Fitting a nanobody to a charged, proline-rich surface on Q9YBD5

A surface that mixes charged side chains with small nonpolar patches poses an awkward chemical problem. A binder gains by covering leucines and prolines, but any charge it buries along the way needs a partner to replace the lost water. This site on the target, UniProt entry Q9YBD5, is such a surface, with acids, bases and nonpolar residues spread over helices, loops and a short stretch of strand.

The target sequence was: MEGEGLLVRKIRSGVVIDHIPPGRAFTMLKALGLLPPRGYRWRIAVVINAESSKLGRKDILKIEGYKPRQRDLEVLGIIAPGATFNVIEDYKVVEKVKLKLPEESQGVLRCPNPTCITRKEREKAVSKMVLVSQDPPAYRCVYCGTTVMGDEIHDLISP

The starting binder, a nanobody of 119 residues, was: EVQLVESGGGVVQPGGSLRLSCAASGFYFSENAMSWVRQAPGKGPEWVSSIYSSSGRTMYADSVKGRFTISRDNSKNTLYLQMNSLRPEDTALYYCAKDWYSWVKHDRSSQGTLVTVSS

Predicted starting complex, target first:
């Protein structure tokens, strides 16, 4: 739900992500390939460190004209589980989704183990990471058993 | 236009030390994990070390653990590799990578710096 006092004007169509833990809006832009200048195709509004009754502080991200891919929702769920993902059409919220940590990630989260079979180009193996903890967030590689947790997971998102 | 410029290589005797630097531009350095990779003459690339963006936690190849230290200075957009107790088998072209998975040829924006360890 958008708050009554909007920090940025409404968008006609696109995506608004609310209740982002503070400091993660930029991480989202990087992971989606939307960081200036090279990936900059949309009108983007970012609110950093706004007050939030739910979180104390939050980031907010508005991306005008953006149509999310299914991979994008997985990526955003990894970065900001619990955030509110709003699809906007004709100035109205037409879909609202609470972002969640995916139970498994194939091809999106890469294994950090340098000797993992998924790190060998010749083998063509696709990474598969399985959620093993919600809080703190943690994933385990199905091939080598390596576990990664917390904000380090964000460094493992494939471009 | 991602740019990575390595420096600090040279010729050193076994047991010596070198400190490599990687100056980065064209991307948000503080938001990216960074890696060092090396390639010995006639061999494929070998991952050396990585450092996470958020936690700053470091990882090392077994062959360099205890001898090499990766670090970063986000205020200078610079990645470092302190190499101590160098051995002849450390002789290689060293380069940095924006993506710790890029030792598989995903990022070729750098020339590298040559380290030669010989008596």
């Amino acid at each position: 739900m958008e708050g009554e006092g909007l920090l940025v004007r409404k968008i006609r169509s696109g995506v608004v992500i609310d209740h982002i833990p503070p400091g993660r809006a930029f991480t989202m832009l990087k992971a989606l390939g939307l960081l200036p200048p090279r990936g900059y195709r949309w009108r983007i509004a970012v609110v950093i460190n706004a007050e939030s009754s739910k979180l104390g502080r939050k980031d907010i991200l508005k991306i005008e004209g953006y149509k999310p891919r299914q991979r994008d929702l997985e990526v955003l769920g990894i970065i900001a589980p619990g955030a509110t993902f709003n699809v906007i059409e004709d100035y109205k919220v037409v879909e609202k989704v609470k972002l969640k940590l995916p139970e498994e990630s194939q091809g999106v989260l890469r294994c950090p183990n340098p000797t993992c079979i998924t790190r060998k180009e010749r083998e063509k193996a696709v990474s598969k990471m399985v959620l093993v903890s919600q809080d703190p967030p943690a994933y385990r590689c199905v091939y080598c058993g390596t576990t990664v947790m917390g904000d380090e997971i964000h460094d493992l998102i494939s471009p | 236009e991602v740019q990575l410029v390595e420096s600090g290589g040279g010729v050193v005797q076994p047991g010596g030390s070198l400190r490599l630097s990687c100056a980065a531009s064209g991307f948000y350095f503080s938001e990216n994990a960074m890696s060092w990779v090396r390639q010995a003459p006639g061999k494929g690339p070998e991952w050396v070390s990585s450092i996470y963006s958020s936690s700053g936690r470091t990882m090392y190849a077994d062959s360099v653990k205890g001898r090499f230290t990766i670090s970063r200075d986000n205020s200078k957009n610079t990645l470092y590799l302190q190499m101590n107790s160098l051995r002849p088998e450390d002789t290689a072209l060293y380069y940095c990578a924006k993506d710790w998975y890029s030792w598989v040829k995903h990022d070729r924006s750098s020339q590298g710096t040559l380290v030669t360890v010989s008596s």

Every structure and outcome here came from computation, and none was measured in an experiment. Residues are numbered sequentially along each chain, without an antibody numbering scheme. Each mutant was compared with the parent sequence, meaning the best design up to that point.

A33R replaced a small alanine in the binder's first binding loop, CDR1, with a long, positively charged arginine. The starting design could not be placed reliably on the target, so A33 had no contacts to assign. Predicted affinity probably fell, and the change was dropped. The mutant's placement was also uncertain, leaving no contacts to explain the result.

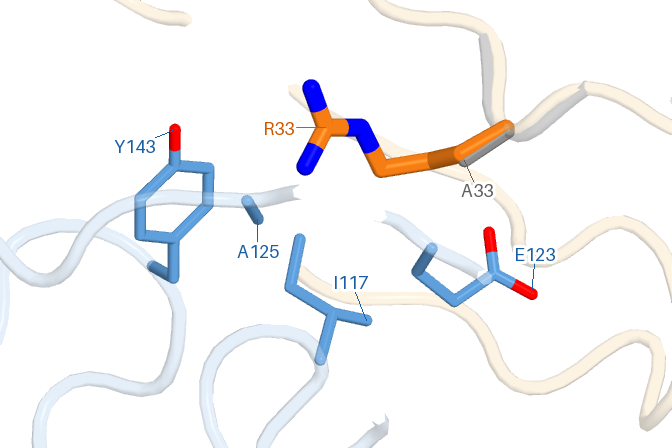
A33R, with the old binder overlaid on the new pose, the old side chain in gray, the new one in orange, and target residues I117, E123, A125 and Y143 in blue. Throughout, dashed lines are the polar contacts of just the one model drawn; the text counts only contacts that most of the models share.

S53Y put an aromatic ring in the second loop, CDR2, where the serine likewise had no defined partner. Predicted binding stayed about the same, and serine was kept. The tyrosine lay against target H154 and D155, and its backbone hydrogen-bonded to D155. Plausible contacts alone were evidently not enough to improve the design.

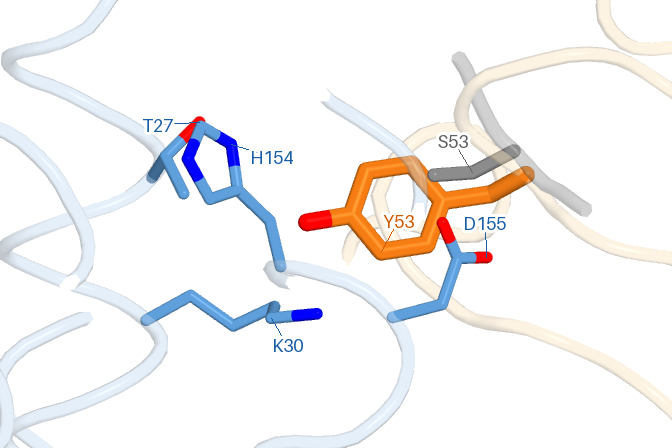
S53Y beside target residues T27, K30, H154 and D155.

N32W exchanged a small polar asparagine in CDR1, also without assignable contacts, for tryptophan. This mutant was probably a poorer predicted binder and was set aside. It still had no dependable position on the target, so the cause remained unclear.

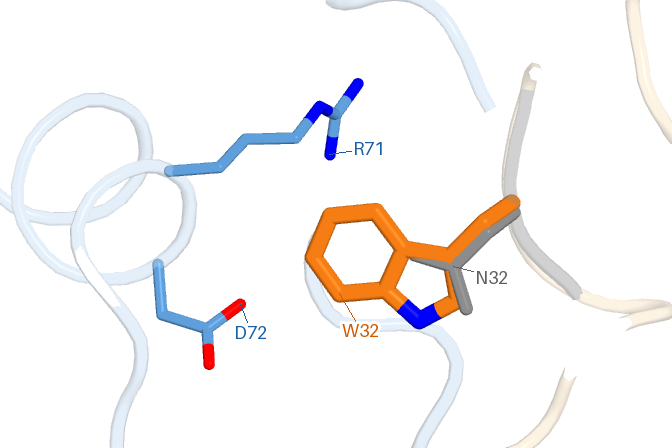
N32W near target R71 and D72, with the old binder overlaid on the new pose.

N32Y replaced the same asparagine with tyrosine. The mutant was predicted to bind better and became the parent sequence. The nanobody now took up a defined position, with Y32 resting against target K30. An aromatic ring can cover the hydrocarbon stem of a lysine, which may explain the gain. Since tryptophan had not helped, the ring's size or its hydroxyl probably mattered too.

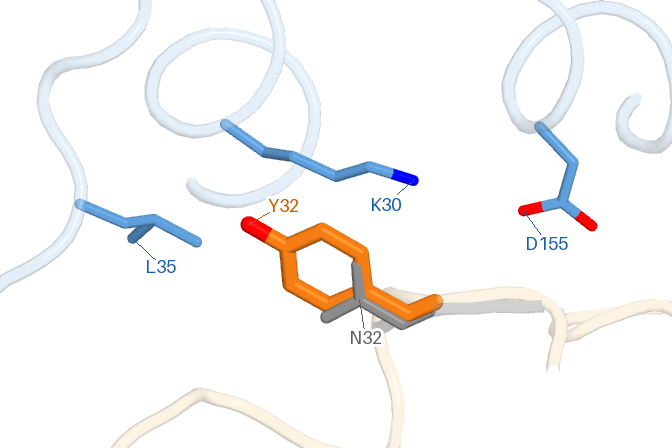
N32Y beside target residues K30, L35 and D155.

Y28H altered a CDR1 tyrosine that lay on a nonpolar patch formed by target F26, L35 and P36. Predicted affinity fell sharply, so Y28 stayed. With histidine there, the binder could no longer be placed with confidence. The smaller, more polar ring was presumably a poor cover for that patch.

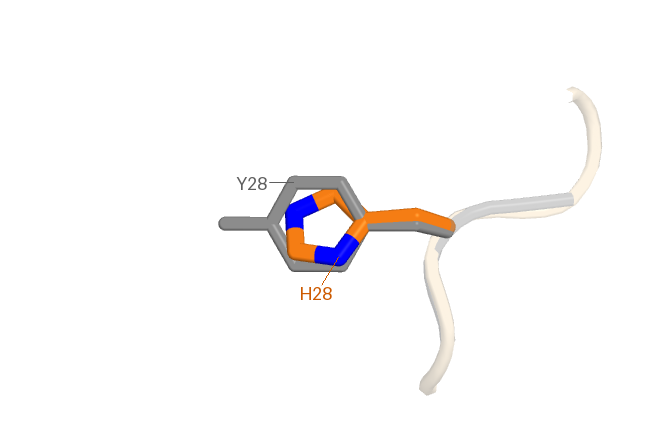
Y28H, with the old binder overlaid on the new pose.

R57Q removed the positive charge from a CDR2 arginine that leaned on target E152 and formed a salt bridge with it. The change was predicted to destabilize the complex greatly and was rejected. No reliable arrangement of the two proteins remained. Glutamine can hydrogen-bond, but it is shorter and neutral, which suggests that the pairing of charges mattered here.

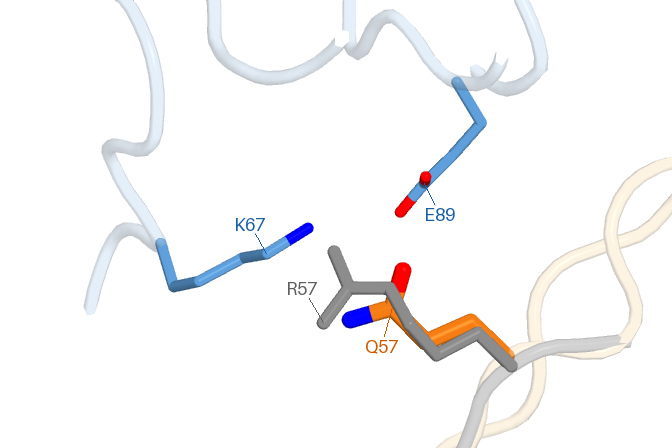
R57Q near target K67 and E89, with the old binder superimposed on the new pose.

Y28N put asparagine in place of the tyrosine covering target F26, L35 and P36. The result was a far poorer predicted binder, and the parent sequence was retained. As with histidine, the binder's placement became uncertain. Together, these mutants suggest that the patch needs a broad hydrophobic face, which smaller polar side chains cannot supply.

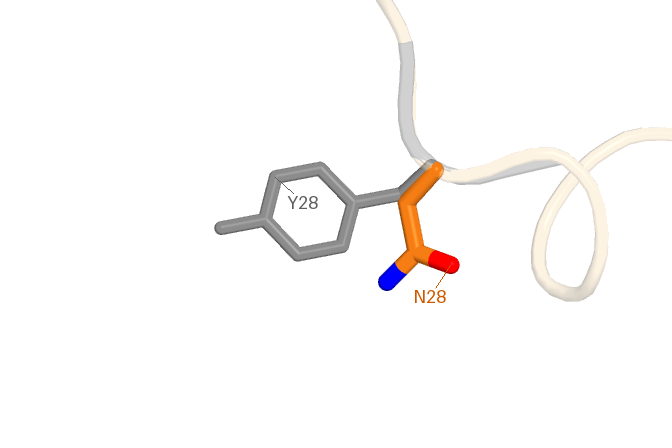
Y28N, with the old binder superimposed on the new pose.

A33G removed the methyl group of the CDR1 alanine, which in the current parent sequence touched target D155. The mutant was predicted to bind worse, and alanine was kept. The complex again lacked a well-defined geometry. Glycine may have cost a small, close contact while also making the loop more flexible.

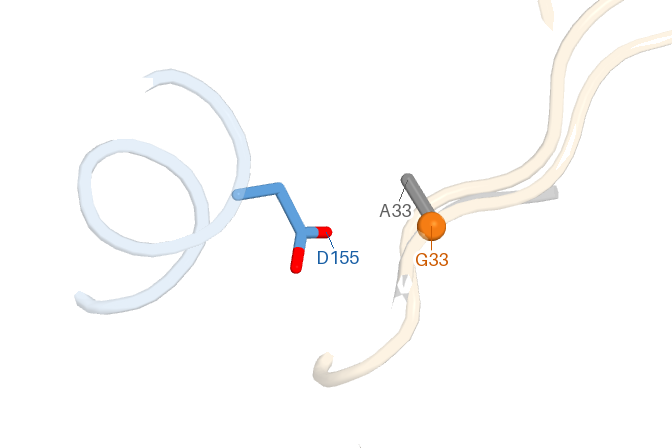
A33G beside target residue D155.

W100F reduced the size of an aromatic residue in the third loop, CDR3, where tryptophan sat against target L156. Predicted affinity rose by a large margin, making this the new parent sequence. F100 kept the contact with L156, added target P112 and D155, and formed a backbone hydrogen bond to target R119. Its neighbor Y101 also reached L156, although binder D99 lost a salt bridge with target R110. The smaller ring probably let the loop settle more closely, a fit that seems to have outweighed the lost charge pair.

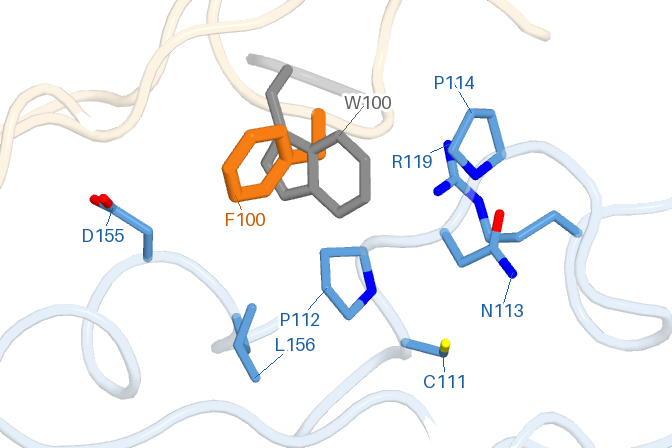
W100F among target residues C111, P112, N113, P114, R119, D155 and L156.

V104H placed a polar ring farther along CDR3, where valine touched target E121. Predicted affinity was essentially unchanged, and the change was not carried forward. Histidine lay against the same glutamate, while binder E1 picked up a contact with target P37. Trading one simple contact with E121 for another apparently offered little.

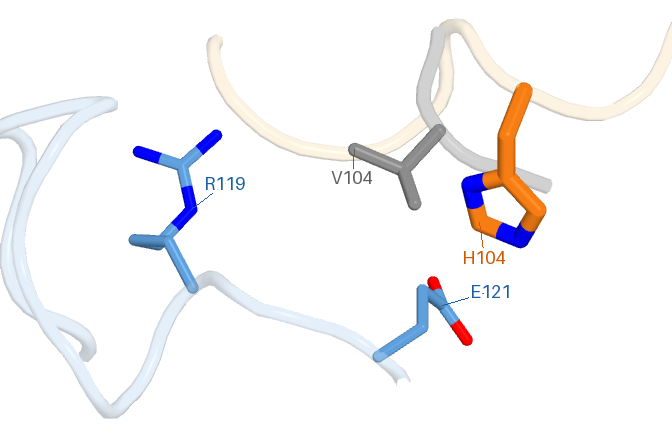
V104H beside target residues R119 and E121.

Y101F removed the hydroxyl from a CDR3 tyrosine that hydrogen-bonded to the backbone of target R110 and nestled against R110, R119 and L156. The mutant was predicted to bind about as well as the parent sequence, which stayed in place. Phenylalanine lost the hydrogen bond but kept the packing, and elsewhere binder Y28 lost touch with target P36. The ring therefore seemed to do most of the work at position 101.

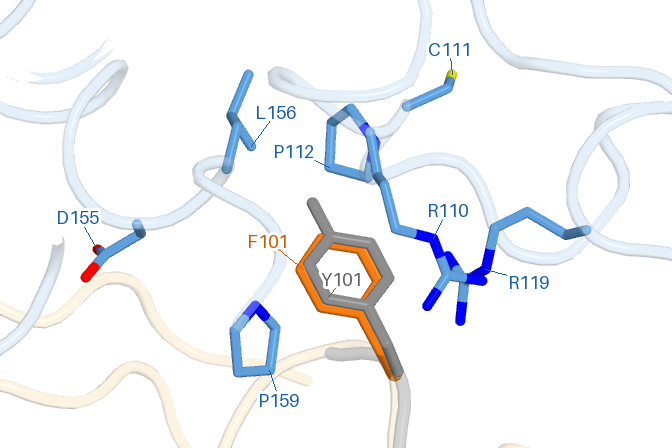
Y101F among target residues R110, C111, P112, R119, D155, L156 and P159.

V104D swapped the valine next to target E121 for a short, negatively charged aspartate. Predicted affinity held roughly level, so valine remained. The new carboxylate sat close to the like charge of E121. Elsewhere, binder E1 formed a salt bridge with target R38, binder Y52 met target V148, and binder R57 hydrogen-bonded to the backbone of target T147. Local repulsion may have offset those additions.

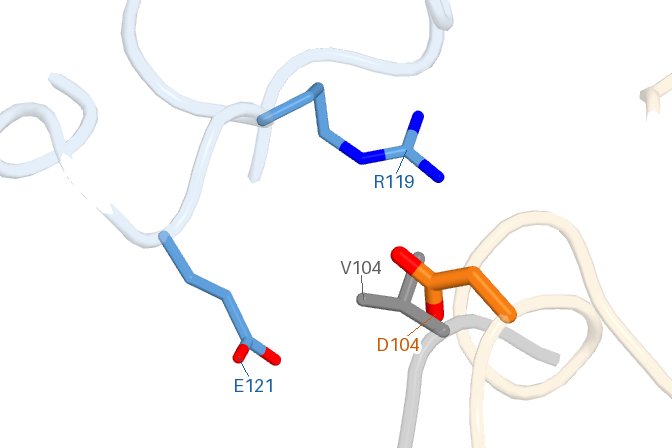
V104D beside target residues R119 and E121.

V104E replaced that valine, still in contact with target E121, with glutamate. This change was predicted to stabilize the complex and joined the parent sequence. E104 formed salt bridges with target R110 and R119, and binder R57 gained the hydrogen bond to the backbone of target T147. That bond had also appeared with aspartate, so the salt bridges are the likelier explanation. Glutamate is one methylene longer, apparently enough to carry its charge to the arginines.

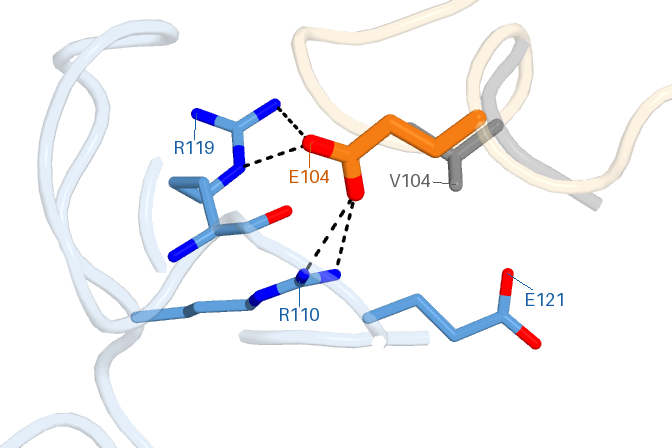
V104E beside target residues R110, R119 and E121.

D99M put a flexible, nonpolar methionine near the start of CDR3, where the aspartate no longer had a consistent target partner. The mutant was neither a better nor a poorer predicted binder, and D99 was kept. M99 touched target P112 and made a backbone hydrogen bond to target R119, while binder F100 lost its own bond to R119. Binder Y52, R57 and F100 gained packing, but Y28 lost contact with target P36, and binder E31 lost a hydrogen bond to target T27. The gains and losses may simply have balanced.

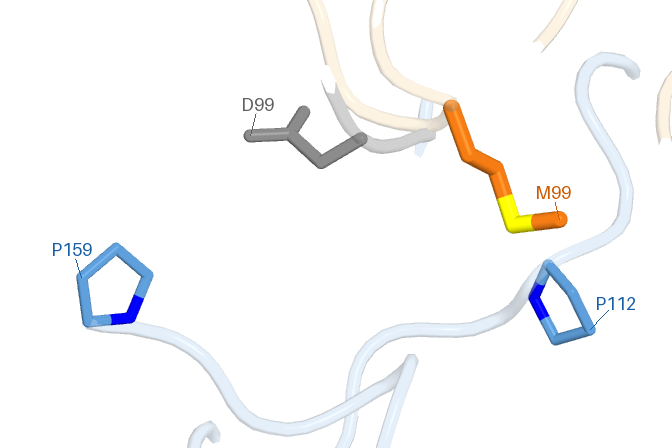
D99M beside target residues P112 and P159.

The best design overall combined N32Y, W100F and V104E. It was a far better predicted binder than the starting nanobody, with a confidently modelled interface.

Its sequence was: EVQLVESGGGVVQPGGSLRLSCAASGFYFSEYAMSWVRQAPGKGPEWVSSIYSSSGRTMYADSVKGRFTISRDNSKNTLYLQMNSLRPEDTALYYCAKDFYSWEKHDRSSQGTLVTVSS

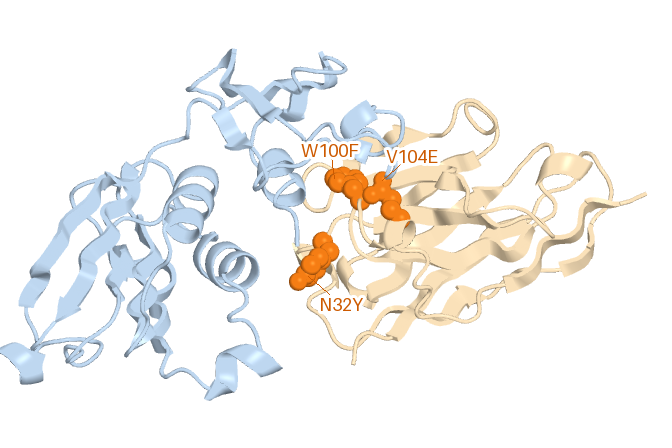
The whole final complex, with the target in pale blue, the binder in pale orange, and the side chains changed by N32Y, W100F and V104E as orange spheres.

For this target, the predictions favored aromatic rings of a suitable size. In the binder's CDR1, that meant tyrosine at 28 over target L35 and P36, and tyrosine at 32 against target K30, with a compact alanine at 33 beside target D155. In CDR3, it meant phenylalanine at 100 against target P112 and D155, and either tyrosine or phenylalanine at 101 against target R110, R119 and L156.

Around those rings, the predictions favored charged side chains long enough to reach their partners: arginine at 57 for target E152, and glutamate at 104 for target R110 and R119. Binder S53 and S55 added modelled hydrogen bonds to target D155 and E152, respectively. The changes to avoid were smaller polar residues at 28, glutamine at 57, and glycine or probably arginine at 33. Tryptophan was also a poorer choice than a single ring at 100 and probably at 32, so fit appeared to count for more than bulk.